Side-chain requirements of a minibinder for SH3 domain-binding glutamic acid-rich-like protein 3

A binder at this site must accommodate nonpolar, polar and charged groups close together. The target, SH3 domain-binding glutamic acid-rich-like protein 3, presents nonpolar Ile10, Ile39, Ala40, Leu59 and Pro60 alongside the loop hydroxyls of Ser8, Thr11 and Ser12. Nearby lie Lys46 and Arg50 on a helix, and Asp55 and Lys57 in a loop. Covering such a surface displaces water, a cost that buried polar groups must recover through new partners.

Target sequence: MVIKFYFSSITSNLGIKKHQQRIEMILSSKKYEYESIDIAHDETAKERMRELMGDPKGLPPQLCNDDTYLGGFEEFQDAVDDEKLEAFLKI

Starting binder sequence: GEEEIEELFEKYSGYPEAIKQIIDFLYDIFEENGIEPDPKVIKRIIEEAEPDLLEFLRFLKETGDEKLISYADFELGLKLFKEFEKYKKSLNQ

Predicted complex (target, then binder):
Amino acid sequence: MVIKFYFSSITSNLGIKKHQQRIEMILSSKKYEYESIDIAHDETAKERMRELMGDPKGLPPQLCNDDTYLGGFEEFQDAVDDEKLEAFLKI
Amino acid sequence: GEEEIEELFEKYSGYPEAIKQIIDFLYDIFEENGIEPDPKVIKRIIEEAEPDLLEFLRFLKETGDEKLISYADFELGLKLFKEFEKYKKSLNQ
Repeated sequence: MVIKFYFSSITSNLGIKKHQQRIEMILSSKKYEYESIDIAHDETAKERMRELMGDPKGLPPQLCNDDTYLGGFEEFQDAVDDEKLEAFLKI
Repeated sequence: GEEEIEELFEKYSGYPEAIKQIIDFLYDIFEENGIEPDPKVIKRIIEEAEPDLLEFLRFLKETGDEKLISYADFELGLKLFKEFEKYKKSLNQ
């Protein structure tokens, strides 16, 4: 059971950059174990992220627990705001 | 030089802000990799990414759908980066 954080190290989109940084900051501060997957260097990982989302035009950041899609930034932030982050992450 | 950059703005003359953003993005990639930005190479990279660029410009012109615009922009950025990586690799050969 592994939290997977799909992100891109390459993007000019400031919103994507900020969302990715926010997720990483919170996961690290909570000391949750997670795997970071950089889709900019791995086309197969990008395709896998979109497959799990069910969205061929999906964008990072996205969170999965193993092969279960959890959600993106908005869902993550909502879970943080509702104090239900561990339930959201299924940990 | 400057003439390659001017040719890009002329070729895509309806989109000066988008073209500037793309050129700036490539300049940043060159600098982050310790490689002197070369306008001739930048123009070639953009030309190799032209299908992705044209799709991005089409979405900018024809749609107000920010999700589709963001998708096309993201895919273009990845393509530009892949073409940069090919150039970077050629410097080692």

The 93-residue starting design, the first baseline, met the target mainly through helix 4, with some help from helix 2. Each variant was made from, and compared with, the best design so far. Edited residues belong to the binder, and their contact partners to the target. All structures and binding effects described here were computed, not measured.

1. The first variant was F25V/K67Q/Y71F/F74M. Phe25 had covered the target's Ile10, Thr11 and Ser12, Lys67 had paired with Asp55, and Tyr71 had rested against Arg50 and Lys57. Phe74 had nestled among Ser8, Thr11, Ile39, Leu59 and Pro60. The modelled interaction became much weaker, and the binder could not be placed reliably. Losing two rings, a charge and a hydroxyl together left the cause unresolved.

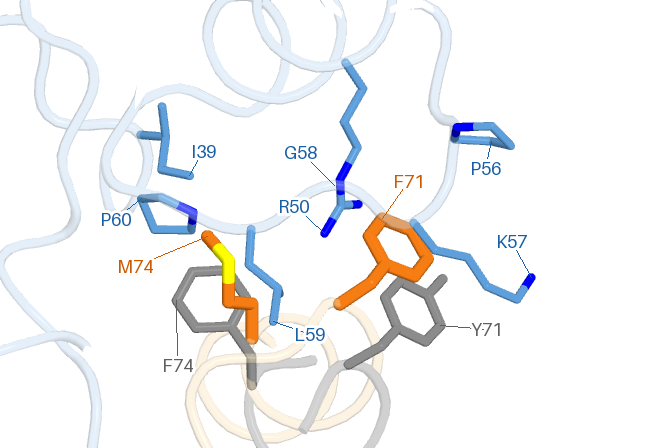
F74M and Y71F, overlaid on the baseline pose near Ile39, Arg50, Lys57 and Leu59, with old side chains gray, new ones orange and target residues blue. Throughout, dashed lines are the polar contacts of just the one model drawn; the discussion ignores those that don't recur across predictions.

2. Q21R/K67Y/Y71L/F81D changed Gln21, which grazed the target's Ser12, and Phe81, which lay against Ile10 and His41, along with the partners of Asp55 and Arg50. It was predicted to diminish binding greatly. Arg21 hydrogen-bonded to Ser12, Tyr67 to the Lys57 backbone and Asp81 to His41, but the Asp55 salt bridge vanished, Leu71 missed Arg50 and Phe74 left Thr11. The new hydrogen bonds apparently could not repay these losses.

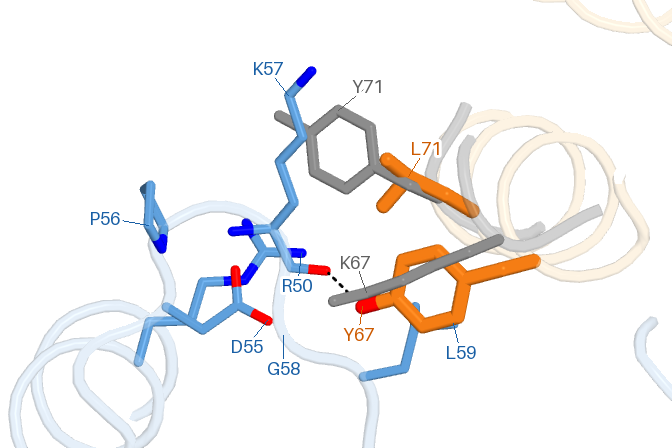
Y71L and K67Y beside the target's Arg50, Asp55, Lys57 and Leu59.

3. Q21N/Y71I shortened the residue brushing the target's Ser12 and replaced the ring lying on Arg50 and Lys57. The modelled interaction weakened sharply, leaving no dependable pose. Since Gln21 made so little contact, Tyr71 was the likelier loss: branched isoleucine lacks a flat face to lay against long basic side chains.

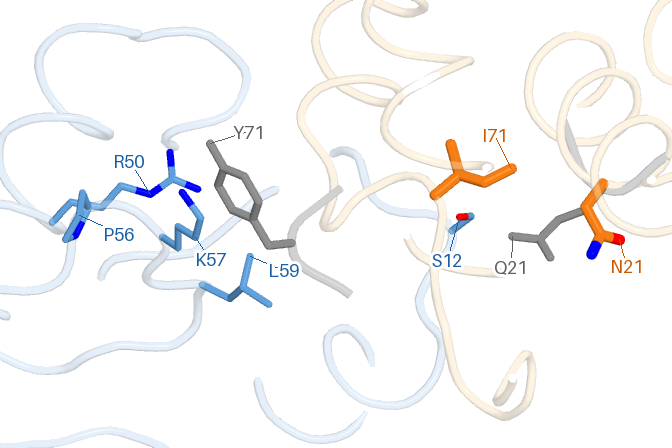
Y71I and Q21N, overlaid on the baseline pose near the target's Ser12, Arg50 and Lys57.

4. K67V/E75D/L78G/K82N altered the binder's salt bridges from Lys67 to Asp55, Glu75 to Lys46 and Arg50, and Lys82 to Glu43, as well as Leu78, which touched Ala40 and Lys46. Predicted binding fell steeply, and the docking was uncertain. Removed or shortened charged groups could have contributed, as could glycine, which offers no side chain and tends to loosen helices.

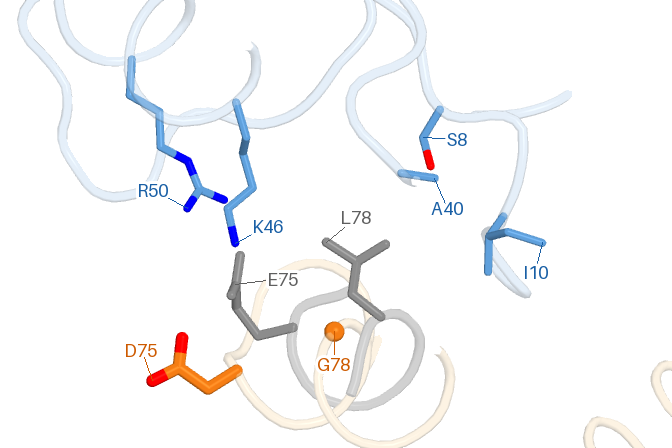
L78G and E75D, overlaid on the baseline pose near the target's Ala40, Lys46 and Arg50.

5. In S70D/Y71Q, the replaced serine had lightly touched the target's Asn13 and Leu59, while the tyrosine had covered Arg50 and Lys57. The pair was predicted to diminish binding severely, and no trustworthy complex emerged. Flexible, polar glutamine may have been a poor substitute for the ring, although its effect was not separated from that of the added charge.

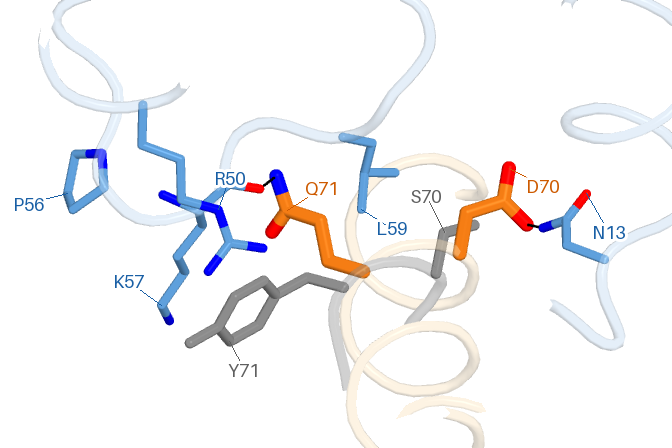
Y71Q and S70D with the target's Asn13, Arg50, Lys57 and Leu59.

6. F25Q/S70D/D73L/F81Y replaced the phenylalanines on the target's Ile10–Ser12 stretch and on Ile10 and His41. It also changed Ser70, near Asn13 and Leu59, and Asp73, which skimmed Ser12. The modelled interaction grew stronger, and all four edits entered the baseline. Gln25 touched only Ser12 and Tyr81 only Ile10, which Leu78 now reached too. Asp70 stayed marginal, and Leu73 had no persistent partner. These contacts did not clearly explain the gain, but the tolerance of Asp70 pointed to Y71Q as the problem in variant 5.

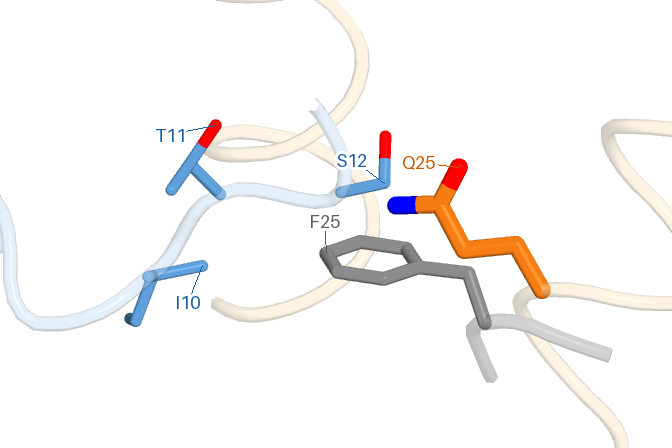
F25Q beside the target's Ile10, Thr11 and Ser12.

7. Y71W/E75D enlarged the ring on the target's Arg50 and Lys57 and shortened the acid bridging Lys46 and Arg50. Binding was predicted to diminish. Trp71 retained only Lys57, and Asp75 only Arg50. Aromatic character and negative charge were both conserved, which suggested that shape and reach mattered as well.

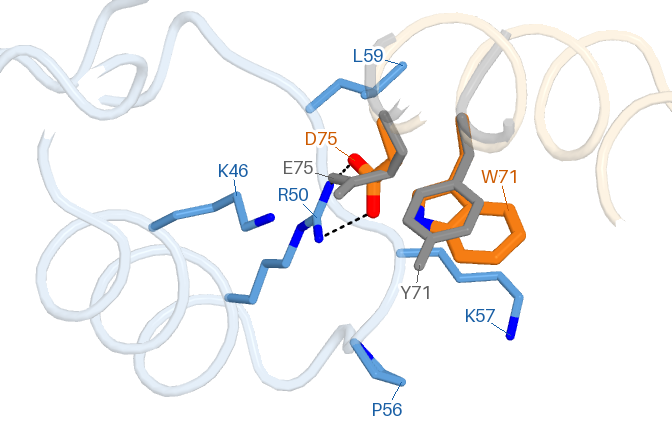
Y71W and E75D facing the target's Lys46, Arg50 and Lys57.

8. F74V/L78V put valine in place of both the ring enclosed by the target's Ser8, Thr11, Ile39, Leu59 and Pro60 and the leucine on Ile10 and Ala40. The modelled interaction was far weaker. The binder shifted, Val74 made only glancing contacts, and Val78 touched Ala40 and Glu43. Asp70 gained a hydrogen bond to Asn13, but Leu68 left Lys57 and Tyr81 left Ile10. The valines were probably too short to hold the helix in its former position.

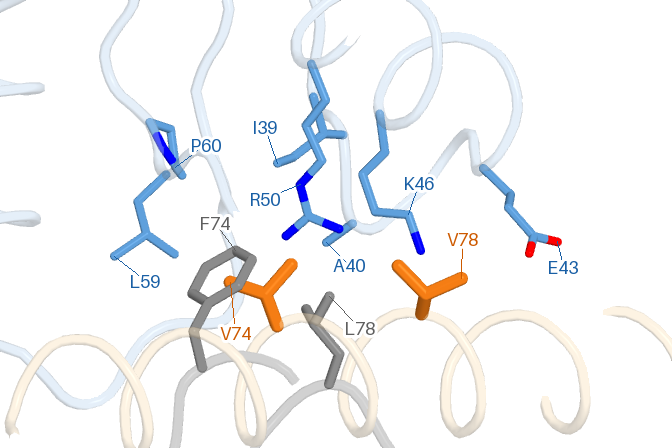
F74V and L78V among the target's Ile39, Ala40, Glu43, Leu59 and Pro60.

9. E75R/L78M reversed the charge paired with the target's Lys46 and Arg50 and made the side chain on Ile10 and Ala40 more flexible. A large drop in predicted binding followed, with no well-defined pose. Repulsion between Arg75 and its basic neighbors on the target was the simplest explanation, though methionine may have contributed.

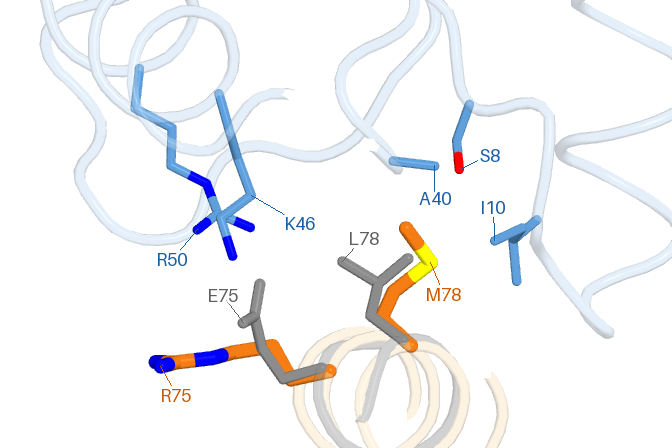
L78M and E75R, overlaid on the baseline pose near the target's Ile10, Ala40, Lys46 and Arg50.

10. L68K/G77P/L78A/Y81I changed Leu68, which leaned on the target's Lys57, and three residues at Ile10: Gly77 had grazed it, while Leu78 and Tyr81 had packed against it. The modelled interaction became much weaker, and the binder's position was unresolved. Proline could have distorted helix 4, lysine could have repelled Lys57, and the smaller side chains could have uncovered Ile10.

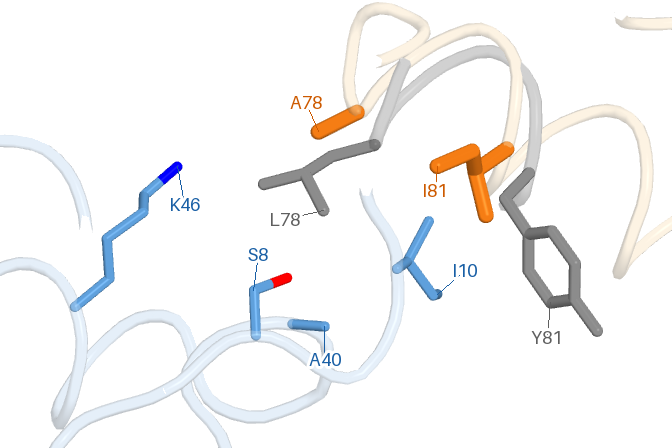
L78A and Y81I, overlaid on the baseline pose near the target's Ile10 and Ala40.

11. L73I/F74W/G77D/Y81F altered the noncontacting Leu73, the enclosed Phe74, and Gly77 and Tyr81 beside the target's Ile10. The combination was predicted to diminish binding. Trp74 nevertheless kept the old ring's partners, reached Lys46, and hydrogen-bonded to Ser8 and the Ile10 backbone. Asp77 hydrogen-bonded to Ser12, which Gln25 left, and Phe81 regained His41. The richer contacts did not explain the decline; strain from the larger ring or the cost of burying aspartate were possibilities.

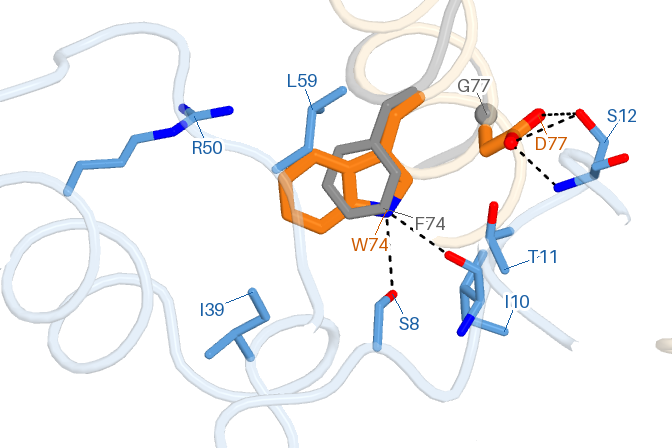
F74W and G77D with the target's Ser8, Ile10, Thr11, Ser12 and Ile39.

12. G1S/Y27I/L68A/Y81F changed Gly1 and Tyr27, neither in regular contact with the target, together with Leu68 on Lys57 and Tyr81 on Ile10. The modelled interaction weakened. Ala68 no longer reached Lys57, whereas Phe81 touched both Ile10 and His41. Lost packing against the lysine's hydrocarbon stem was a plausible cause, but effects of the missing hydroxyl at 81, or of Ile27 on the fold, could not be excluded.

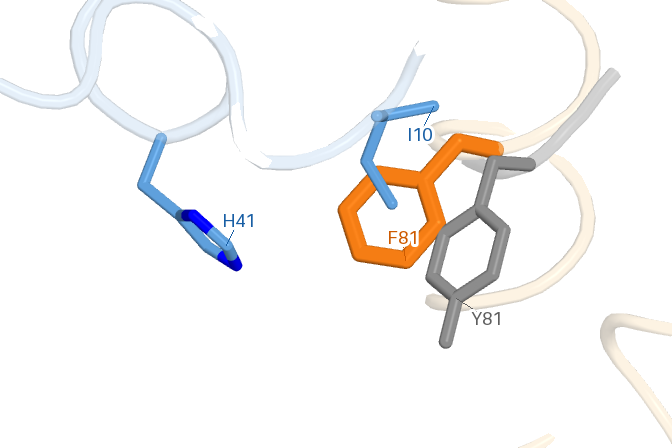
Y81F beside the target's Ile10 and His41.

13. L68Y/Y71E/L73I/F74L replaced both residues resting on the target's Lys57, the noncontacting Leu73, and the ring between Thr11, Ile39 and Leu59. Predicted binding diminished greatly, without a credible bound arrangement. Glutamate might have complemented Arg50 and Lys57, but any such attraction apparently failed to offset the other changes, including removal of the rings at 71 and 74.

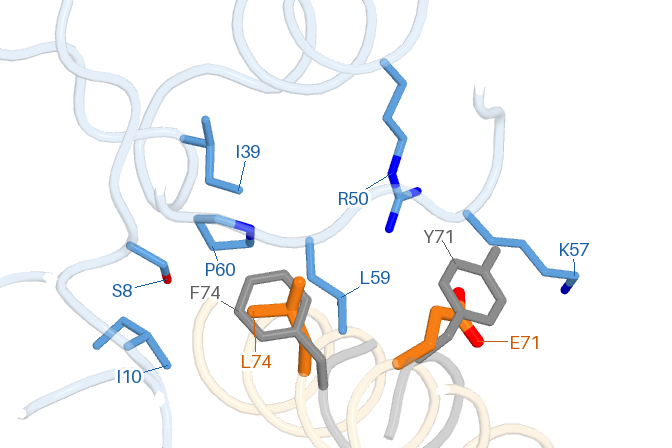
F74L and Y71E with the target's Ile39, Arg50, Lys57, Leu59 and Pro60.

14. L73D/F74L restored the original aspartate at a position without a steady partner and substituted leucine for the ring spanning the target's Ser8, Thr11, Ile39, Leu59 and Pro60. The modelled interaction became far weaker. Leu74 held only Leu59 and Pro60, Gln25 lost Ser12, and Tyr81 picked up His41. Because Asp73 had been compatible with the starting complex, the likelier cause was leucine's failure to span the pocket.

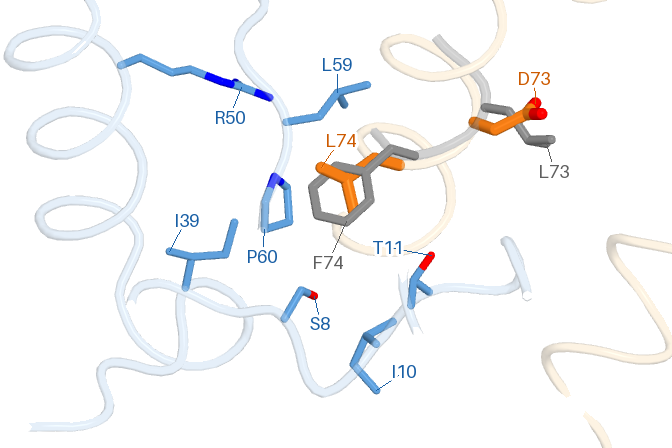
F74L and L73D near the target's Ser8, Thr11, Ile39, Leu59 and Pro60.

15. Q25G/L68Q/F74D/E75R edited the binder's contacts with Ser12, Lys57, the Ile39–Leu59 pocket and the Lys46–Arg50 pair, respectively. It was predicted to diminish binding drastically, and no reliable pose remained. A carboxylate in a largely nonpolar pocket and an arginine facing positive charges were both plausible liabilities.

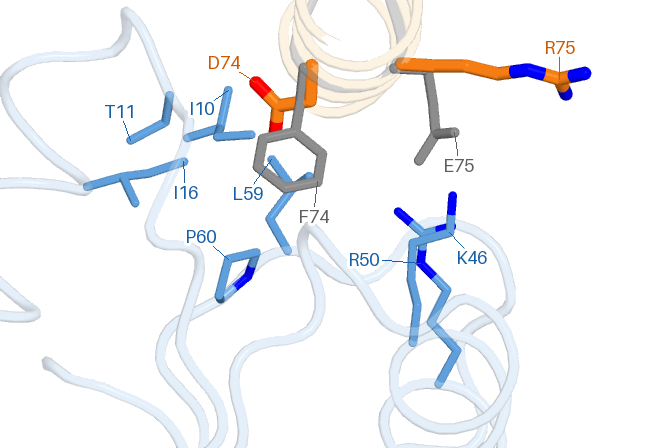
F74D and E75R, overlaid on the baseline pose near the target's Lys46, Arg50, Leu59 and Pro60.

16. Y71S/G77I/L78V/Y81H replaced the tyrosine on the target's Arg50 and Lys57 and the three residues around Ile10, of which Leu78 also touched Ala40. The modelled interaction was weaker. Ser71 hydrogen-bonded to the Lys57 backbone but missed Arg50, and Val78 lost Ala40. His81 kept Ile10, Ile77 met Ser12 as Gln25 left it, and Lys67 re-formed its salt bridge with Asp55. Reduced packing at 71 and 78 probably outweighed the additions.

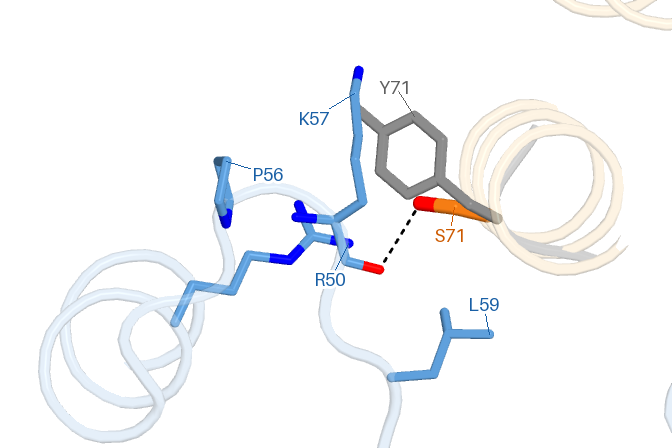
Y71S beside the target's Arg50, Lys57 and Leu59.

17. Q25Y/Y71E/F74Y/L78W enlarged the residues on the target's Ser12, in the Ile39–Leu59 pocket, and on Ile10 and Ala40, while exchanging the ring on Arg50 and Lys57 for an acid. Predicted binding fell sharply, and the complex was poorly defined. Crowding at 74 and 78 may have compounded the loss of Tyr71.

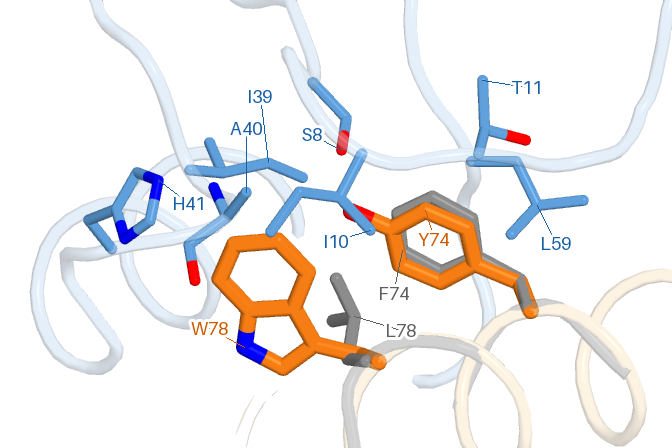
F74Y and L78W, overlaid on the baseline pose near the target's Ile10, Ile39, Ala40 and Leu59.

18. G77T/N92S added a side chain where glycine had grazed the target's Ile10 and changed Asn92, which had no lasting target contact. The pair was predicted to boost binding, and both edits were kept. Thr77 packed against Thr11 and hydrogen-bonded to Ser12, the Lys67–Asp55 salt bridge returned, and Ser92 remained without a partner. Threonine was the likelier contributor, perhaps because it offered a hydrogen bond without the charge of aspartate or the bulk of isoleucine.

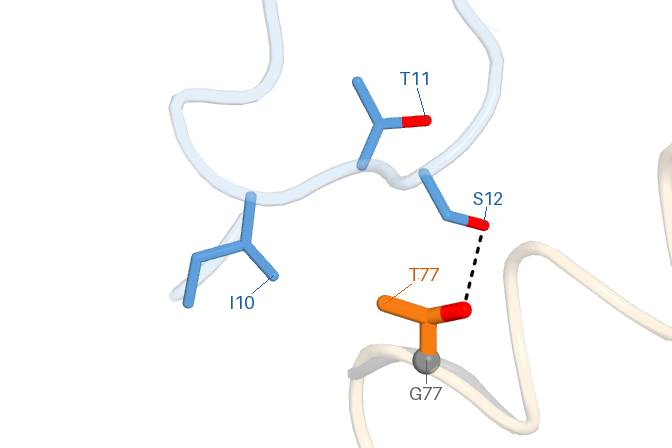
G77T beside the target's Ile10, Thr11 and Ser12.

Variant 18 was the best design overall. It carried F25Q/S70D/D73L/G77T/F81Y/N92S relative to the start, with stronger predicted binding and a confidently modelled interface.

Final binder sequence: GEEEIEELFEKYSGYPEAIKQIIDQLYDIFEENGIEPDPKVIKRIIEEAEPDLLEFLRFLKETGDEKLIDYALFELTLKLYKEFEKYKKSLSQ

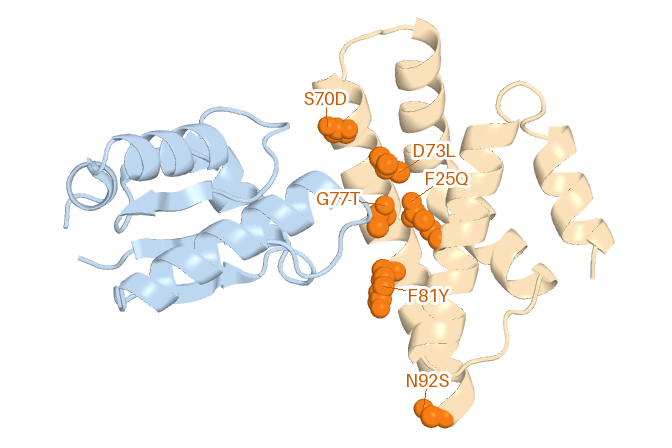
The final complex, with the target pale blue, the binder pale orange and side chains that differ from the start as orange spheres.

Taken together, the predictions favored a binder whose helix 4 placed phenylalanine at 74 among the target's Ser8, Thr11, Ile39, Leu59 and Pro60, tyrosine at 71 against Arg50 and Lys57, and glutamate at 75 within reach of both Lys46 and Arg50. Leucines at 68 and 78 covered Lys57 and the Ile10–Ala40 patch, respectively, and Lys67 paired with Asp55. At the target's Ile10–Ser12 loop, the preferred combination was neutral and polar: the binder's Gln25 and Thr77 hydrogen-bonded to Ser12, with Tyr81 on Ile10.

The predictions disfavored smaller or larger replacements at 71, 74 and 78, a shorter acid or a positive charge at 75, proline within helix 4, and hydrogen bonds gained at the expense of packing. Because every variant combined several edits, these preferences remained inferences, best supported at 71 and 74, where many different substitutions all accompanied weaker predicted binding.